# Nanobody variants against ORF079

Target, ORF079: MPEDFKEFSVKVWRTNSNMTQQDVADKLGVTKQSVIRWEKDSTELKGLQLYALAKLFNTEVDYIKAKKI

Starting nanobody, numbered sequentially along the chain: QVQLQESGGGLVQAGGSLRLSCAASGGNRAILMAAWFRQAPGKAREFAAGIIWLDGSTDYEDSVKGRFTISRDNAKNTMYLQMNSLKPEDTAVYYCAATHRLGYRVGRSASDYAYWGKGTQVTVSS

Structure prediction before any mutation:
Amino acid sequence: MPEDFKEFSVKVWRTNSNMTQQDVADKLGVTKQSVIRWEKDSTELKGLQLYALAKLFNTEVDYIKAKKI
Amino acid sequence: QVQLQESGGGLVQAGGSLRLSCAASGGNRAILMAAWFRQAPGKAREFAAGIIWLDGSTDYEDSVKGRFTISRDNAKNTMYLQMNSLKPEDTAVYYCAATHRLGYRVGRSASDYAYWGKGTQVTVSS
Repeated sequence: MPEDFKEFSVKVWRTNSNMTQQDVADKLGVTKQSVIRWEKDSTELKGLQLYALAKLFNTEVDYIKAKKI
Repeated sequence: QVQLQESGGGLVQAGGSLRLSCAASGGNRAILMAAWFRQAPGKAREFAAGIIWLDGSTDYEDSVKGRFTISRDNAKNTMYLQMNSLKPEDTAVYYCAATHRLGYRVGRSASDYAYWGKGTQVTVSS
């Protein structure tokens, strides 16, 4: 059966945490452009970056809009 | 851990209004669902209203729909229950509840919520 829970974009999680795109980029060691890309197209967010964001936002990977395999 | 504190309860005449507040403090994880439950004398604690924090979507128990409004202020880490057109049957202890878990819909069961306030008394006289 499908697992049903809401997912929220990186933008929603970031703004709820009072962080700028640059703040997220600095914490993850990526460019601001990467954060912008993830916020515009959640299929660009995957792999280790997704887990790093879940840790940064102190939440579950399942609650973040991303390409999940 | 998250600590919840209700305020705004009191005595009001039927037809009146009250606004309850629930301030959250402590903890390092985001609150993702929050709700008000109420317990009338001699009855079980029942869901009244709930909200999904990040998108603001709400759900209400049928007897309060149209009269009660749940809302949140993310900057103050506080949720509210605006109670209008109060009736004597709204008399109860009102509890705020919160959790870091997220479902597709607002949780209506007390077991969906991890943190609870101590409650605030609302008394509606006729």

The structures and the effects of each change were inferred by computational prediction, not measured.

## CDR contacts with the target's Asn58, Phe8 and Lys6

With Arg29→Leu/Leu54→Pro/His100→Arg applied to the binder, contact with the target was expected to weaken relative to the incumbent (the best design so far, here the starting one). In CDR1, Leu29 gave up arginine's salt bridge to target Glu60. In CDR2, Pro54 still lay against target Phe8 and Trp13 but no longer reached Val12 or Asn16. CDR3 position 100 only grazed target Tyr63 either way. Lost charge pairing and lost packing could both have contributed.

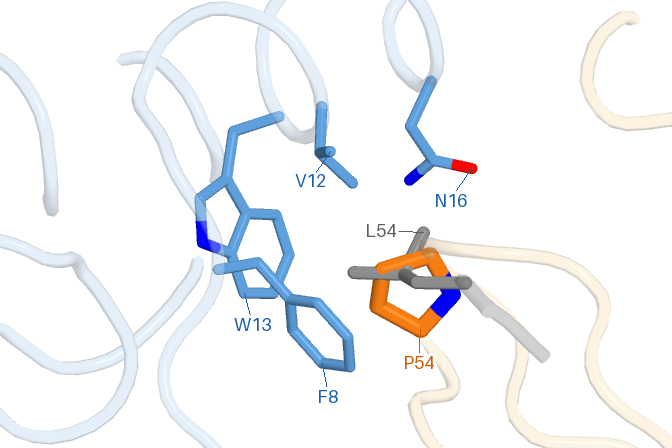
Leu54→Pro beside target Phe8, Val12, Trp13 and Asn16, with the old side chain gray, the new one orange and target residues blue. Throughout, dashed lines are the polar contacts of just the one model drawn; a bond that most other predictions lack is treated as absent in the text.

The Arg29→Lys/Asp55→Trp/Gly103→Ser variant's predicted affinity was far lower than the incumbent's. The model could not place it reliably, so its contacts were unknown. In the incumbent, CDR2 Asp55 paired with target Lys6, and CDR3 Gly103 hydrogen-bonded to that same lysine, backbone to backbone. Tryptophan cannot supply the charge, and serine may have crowded the backbone pairing.

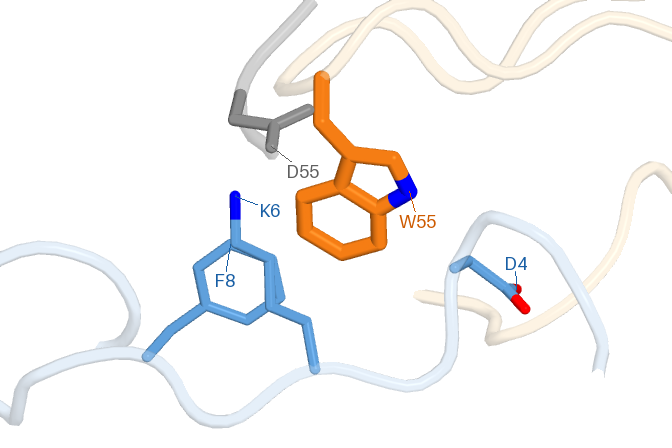
Asp55→Trp with target Asp4, Lys6 and Phe8.

The Arg29→Gly/Gly103→Phe/Tyr104→Asp variant was modelled to engage the target far less strongly than the incumbent, and had no dependable docking position. It removed the arginine that paired with target Glu60 and put a ring where glycine had approached Lys6. It also swapped a tyrosine resting on target Asp4 for a like charge, a possible source of repulsion.

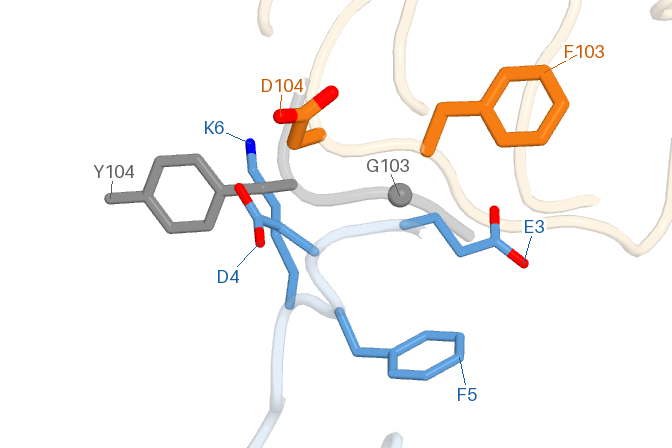
Tyr104→Asp and Gly103→Phe with target Glu3, Asp4, Phe5 and Lys6.

Predicted binding after Arg101→Phe was about on par with the incumbent's, and the change was not kept. Both side chains at this CDR3 position merely brushed target Tyr63, suggesting that neither charge nor ring mattered much there. Elsewhere, gains and losses may have offset each other: binder Ala30 picked up target Trp13 and Asn58, while Leu102 lost its packing on Tyr63.

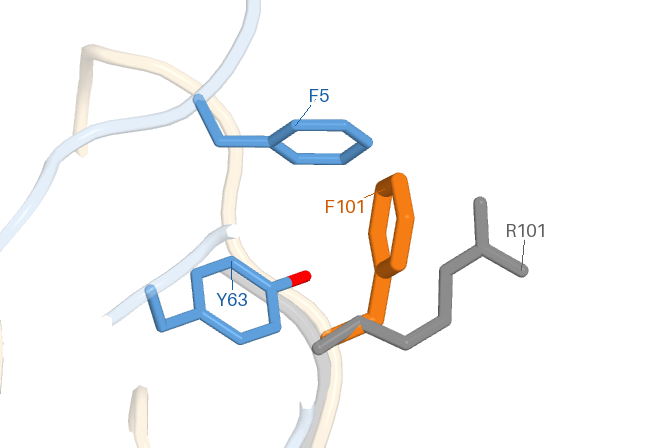
Arg101→Phe with target Phe5 and Tyr63.

In the Trp53→Tyr/Leu102→Trp variant, computed recognition of the target was far poorer than in the incumbent, and no trustworthy complex emerged. CDR2 Trp53 had only skimmed target Asn16, whereas CDR3 Leu102 had nestled among Lys6, Phe8 and Tyr63, its backbone hydrogen-bonded to Tyr63. Too much bulk at 102 was the likelier cause, though the changes were not separated.

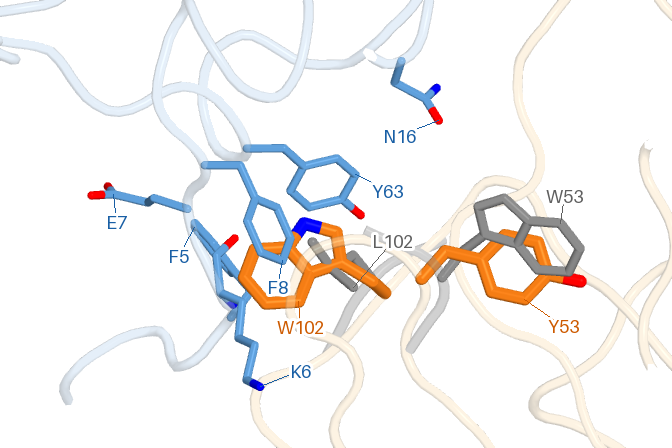
Leu102→Trp and Trp53→Tyr, laid onto the earlier design's pose, with target Lys6, Phe8, Asn16 and Tyr63.

## CDR2 beside the target's Lys6

With Asp55→Ile, contact with the target was expected to persist roughly unchanged, and the incumbent stayed. Isoleucine gave up the salt bridge to target Lys6 but lay against Phe5 as well as Phe8. Binder Ile52 also reached Phe5, while Ser57 lost its hydrogen bond to Lys6. Hydrophobic packing apparently made up for the lost polar contacts.

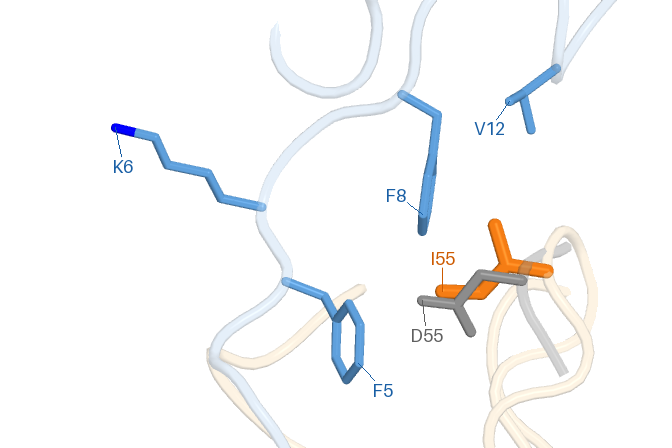
Asp55→Ile with target Phe5, Lys6, Phe8 and Val12.

The Ser57→Asp variant's predicted affinity was higher than the incumbent's, and it became the new incumbent. Serine's hydrogen bond to target Lys6 turned into a salt bridge, so the lysine now met both Asp55 and Asp57. Binder Tyr104 also gained a backbone hydrogen bond with target Asp4. The gain belonged to this lone change and probably reflected better charge complementarity.

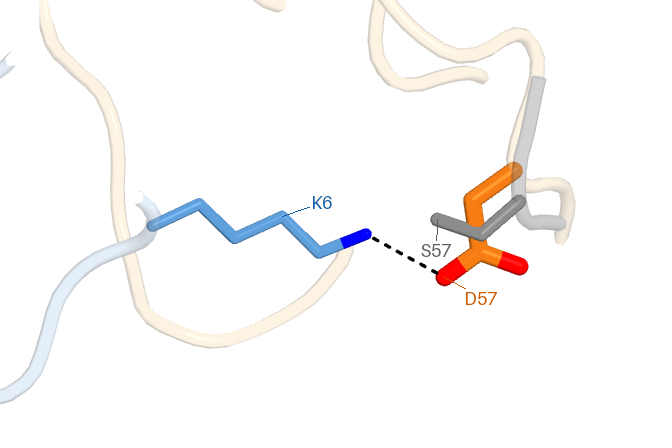
Ser57→Asp with target Lys6.

## CDR3 along the target's Asp4, Lys6 and Tyr63

The His100→Asn/Leu102→Arg/Gly103→Tyr variant was modelled to engage the target far less strongly than the incumbent. Its placement was too uncertain to read contacts from. His100 had been peripheral, but arginine at 102 brought a positive charge to a largely hydrophobic site beside target Lys6, and tyrosine at 103 may have obstructed the backbone pairing.

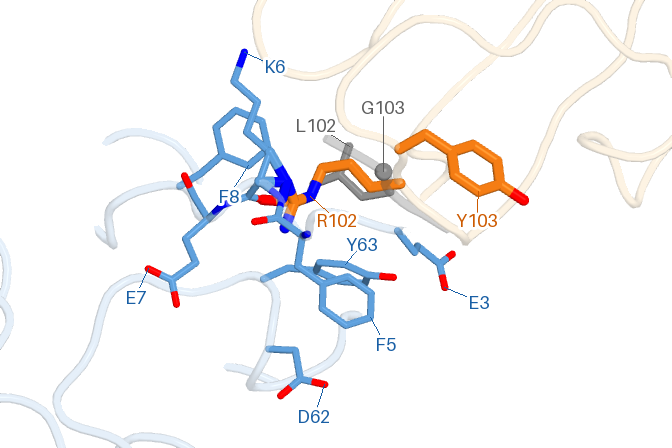
Leu102→Arg and Gly103→Tyr with target Phe5, Lys6, Phe8 and Tyr63.

Predicted binding after Asn28→Asp/Ile52→Thr/Tyr104→Glu was worse than the incumbent's. In CDR1, Asp28 lost the backbone hydrogen bond to target Asn58, and in CDR2 the smaller Thr52 let go of Phe8. Glu104 kept neither tyrosine's packing nor its backbone bond with target Asp4, plausibly because the acids repelled each other. The backbone bond to target Lys6 also shifted from Gly103 to Leu102.

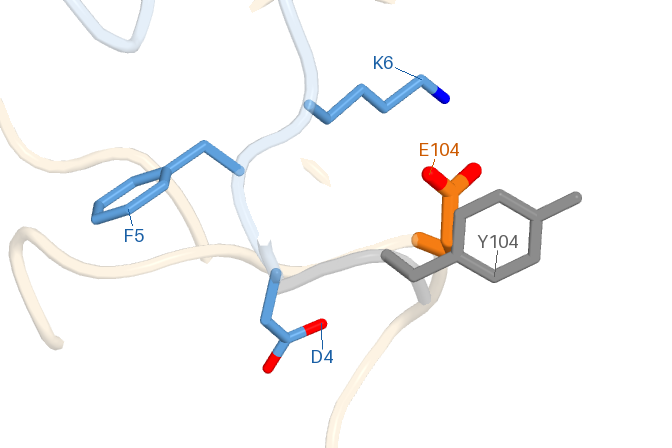
Tyr104→Glu with target Asp4, Phe5 and Lys6.

In the Asp57→Tyr/Gly103→Tyr variant, computed recognition of the target was far poorer than in the incumbent. Tyr57 made no lasting contact, and Tyr103 leaned on target Phe5 instead of pairing with the backbone of Lys6. Each change thus removed a hold on that lysine, and the new aromatic contact apparently could not compensate.

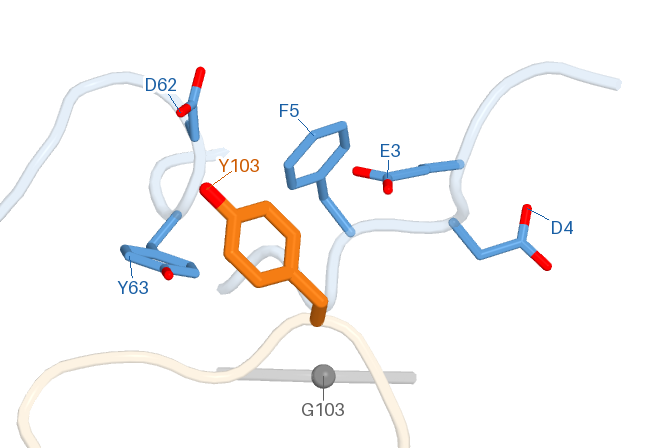
Gly103→Tyr with target Asp4, Phe5, Asp62 and Tyr63.

With Arg29→Thr/Arg101→Tyr/Leu102→Ile, contact with the target was expected to weaken sharply. Thr29 lost the salt bridge to target Glu60, which Tyr101 only grazed. Ile102 retained Phe8 and Tyr63 but slipped off Lys6, and neighbouring Gly103 lost its backbone bond. Branching nearer the backbone may have displaced the loop, although the loss of Arg29 could also explain the drop.

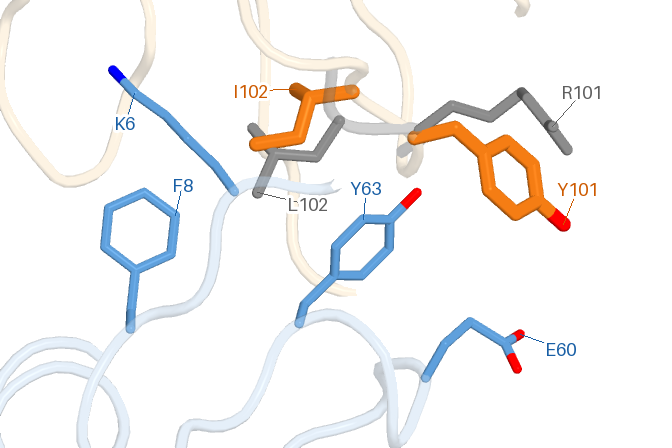
Leu102→Ile and Arg101→Tyr with target Lys6, Phe8, Glu60 and Tyr63.

## The hydrophobic patch of Phe8, Trp13 and Tyr63

The Leu32→Tyr/Leu54→Tyr/Gly103→Tyr variant's predicted affinity was far lower than the incumbent's, and the model settled on no reliable arrangement. CDR1 Leu32 had sat against target Trp13 and Tyr63, and Leu54 against Phe8, Val12, Trp13 and Asn16. Large, hydroxyl-bearing rings may have fitted these sites poorly, but tyrosine at 103 was also a suspect.

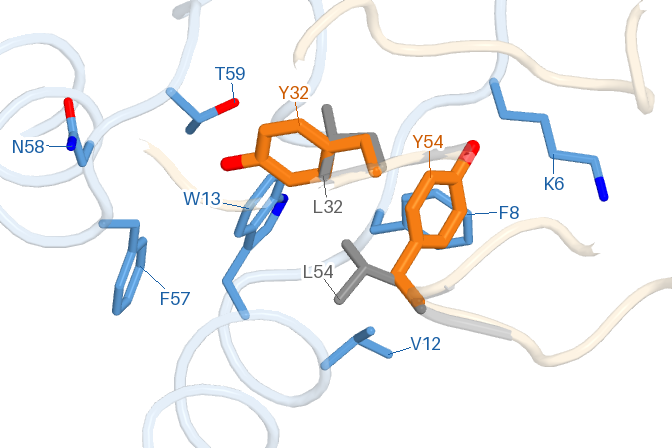
Leu54→Tyr and Leu32→Tyr, laid onto the earlier design's pose, with target Phe8, Val12, Trp13 and Phe57.

The Ala30→Val/Leu102→Glu variant was modelled to engage the target far less strongly than the incumbent, without a credible bound position. CDR1 Ala30 had only lightly touched target Trp13, Phe57 and Asn58. Glutamate at 102 put a charge where leucine had covered Phe8 and Tyr63, and the cost of shielding it from water seemed the more likely problem.

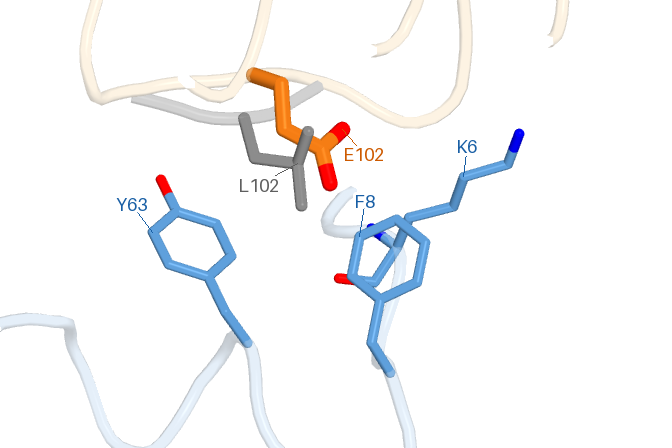
Leu102→Glu with target Lys6, Phe8 and Tyr63.

Predicted binding after Ala30→Pro/Leu54→Phe/Ser109→Arg was better than the incumbent's, and all three changes were carried forward. Pro30 settled against target Trp13 and Asn58, and its ring may have stiffened CDR1. Phe54 met the same target residues as leucine, while CDR3 position 109 had no consistent contact before or after. Tyr104 lost its backbone bond to target Asp4. Proline offered the most visible explanation but was not tested alone.

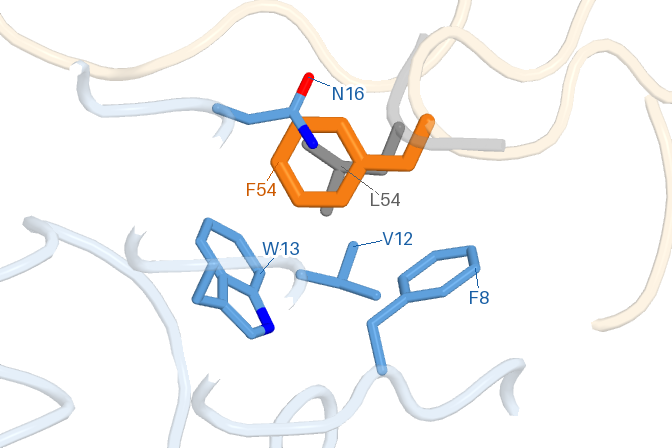
Leu54→Phe with target Phe8, Val12, Trp13 and Asn16.

In the Leu102→Met variant, computed recognition of the target was poorer than in the incumbent. Methionine kept the contact with target Lys6 and the backbone bond to Tyr63, but no longer packed against the rings of Phe8 and Tyr63. Binder Asp55 also came off Phe8. The site apparently wanted leucine's forked shape as well as its hydrophobicity.

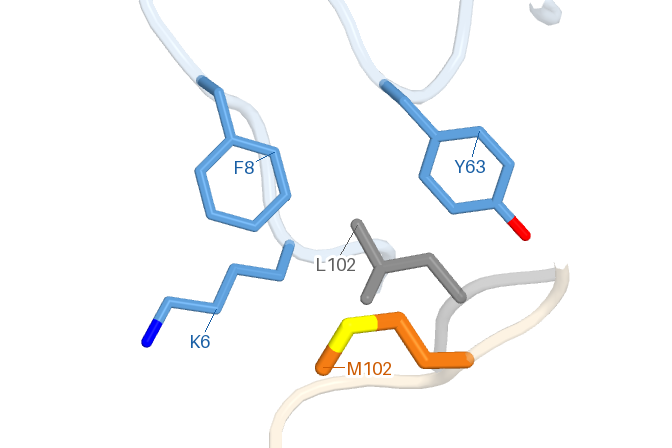
Leu102→Met with target Lys6, Phe8 and Tyr63.

With Leu32→Val/Phe54→Tyr/Tyr104→Ile, contact with the target was expected to weaken greatly, and the complex could not be modelled with confidence. Valine may have been too short to span target Trp13 and Tyr63. Tyr54 added a hydroxyl at the mostly nonpolar site by Phe8 and Val12, and Ile104 replaced the ring resting on Asp4. None could be singled out.

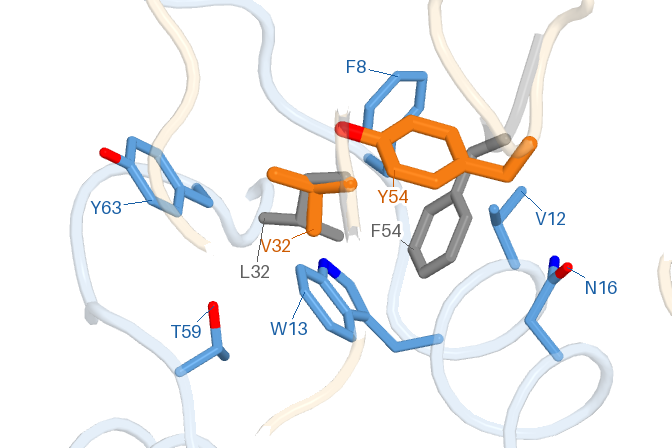
Phe54→Tyr and Leu32→Val, laid onto the earlier design's pose, with target Phe8, Val12, Trp13 and Tyr63.

The Leu32→Ile variant's predicted affinity was far lower than the incumbent's. Merely moving a methyl branch left the model unable to dock the binder convincingly. This pointed to a strict shape requirement against target Trp13 and Tyr63, consistent with the earlier variants carrying valine or tyrosine there.

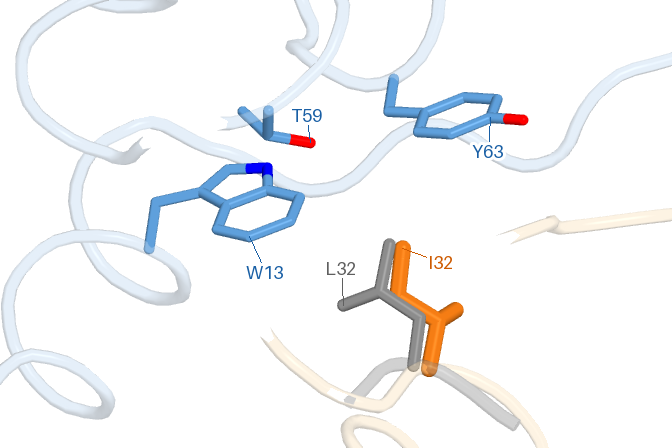
Leu32→Ile with target Trp13, Thr59 and Tyr63.

## Position 104 and the target's Asp4

The Phe54→Leu/Tyr104→Lys variant was modelled to engage the target more strongly than the incumbent, and replaced it. The restored Leu54 touched the same target residues as phenylalanine. Lys104 stayed against target Asp4 and regained the backbone hydrogen bond, although binder Pro30 came off Trp13 and Ile52 off Lys6. A positive charge may have suited this acidic stretch, but no salt bridge appeared and the reversion may also have helped.

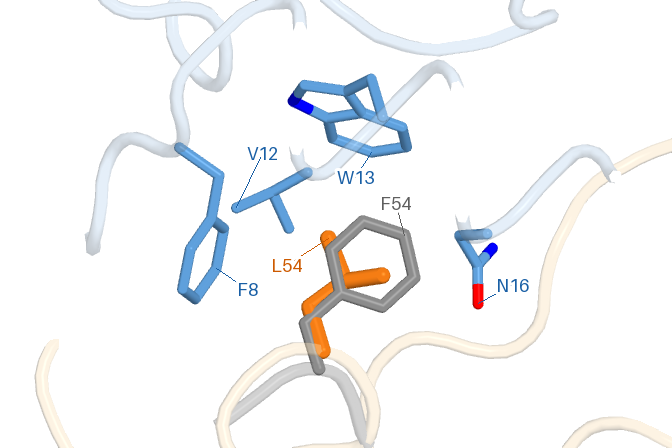
Phe54→Leu with target Phe8, Val12, Trp13 and Asn16.

Predicted binding after Met33→Ile/Lys104→Ala/Gly107→Lys was better than the incumbent's, and these changes were kept. Ala104 preserved both the packing and the backbone bond with target Asp4, suggesting that neither needed a long or charged side chain. Positions 33 in CDR1 and 107 in CDR3 made no persistent target contact before or after. The contacts did not explain the gain.

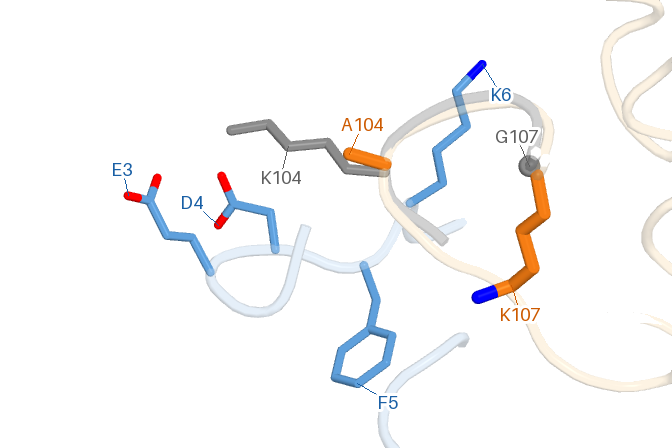
Lys104→Ala and Gly107→Lys with target Glu3, Asp4, Phe5 and Lys6.

## The interface as a whole

That variant was the best overall, with a confidently modelled interface and far better predicted binding than the start. It carried Ala30→Pro/Met33→Ile/Ser57→Asp/Tyr104→Ala/Gly107→Lys/Ser109→Arg.

Final sequence: QVQLQESGGGLVQAGGSLRLSCAASGGNRPILIAAWFRQAPGKAREFAAGIIWLDGDTDYEDSVKGRFTISRDNAKNTMYLQMNSLKPEDTAVYYCAATHRLGARVKRRASDYAYWGKGTQVTVSS

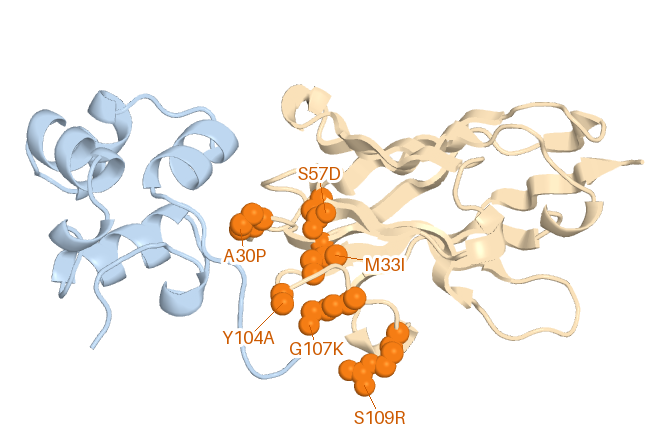
The whole final complex, with the target pale blue, the binder pale orange and side chains that differ from the start as orange spheres.

The predictions favored closely fitting hydrophobic side chains over the target's Phe8, Val12, Trp13 and Tyr63. Leucine was preferred at binder positions 32 and 102, where even isoleucine or methionine, respectively, cost predicted affinity. Position 54 accepted leucine or phenylalanine.

Around that patch, they favored aspartate at 57 facing target Lys6, supported by Asp55, although isoleucine did about as well at 55 before Asp57 was introduced. The best design also kept Arg29 paired with target Glu60, and Asn28 and Pro30 against Asn58. In CDR3, Gly103 and Ala104 paired with the backbone of target Lys6 and Asp4.

The predictions argued against bulk or charge at 102, any side chain at 103, acids at 104, proline or tyrosine at 54, and replacing Arg29. Those cautions came from combined changes, so they were less certain than the preferences for Leu32, Leu102 and Asp57.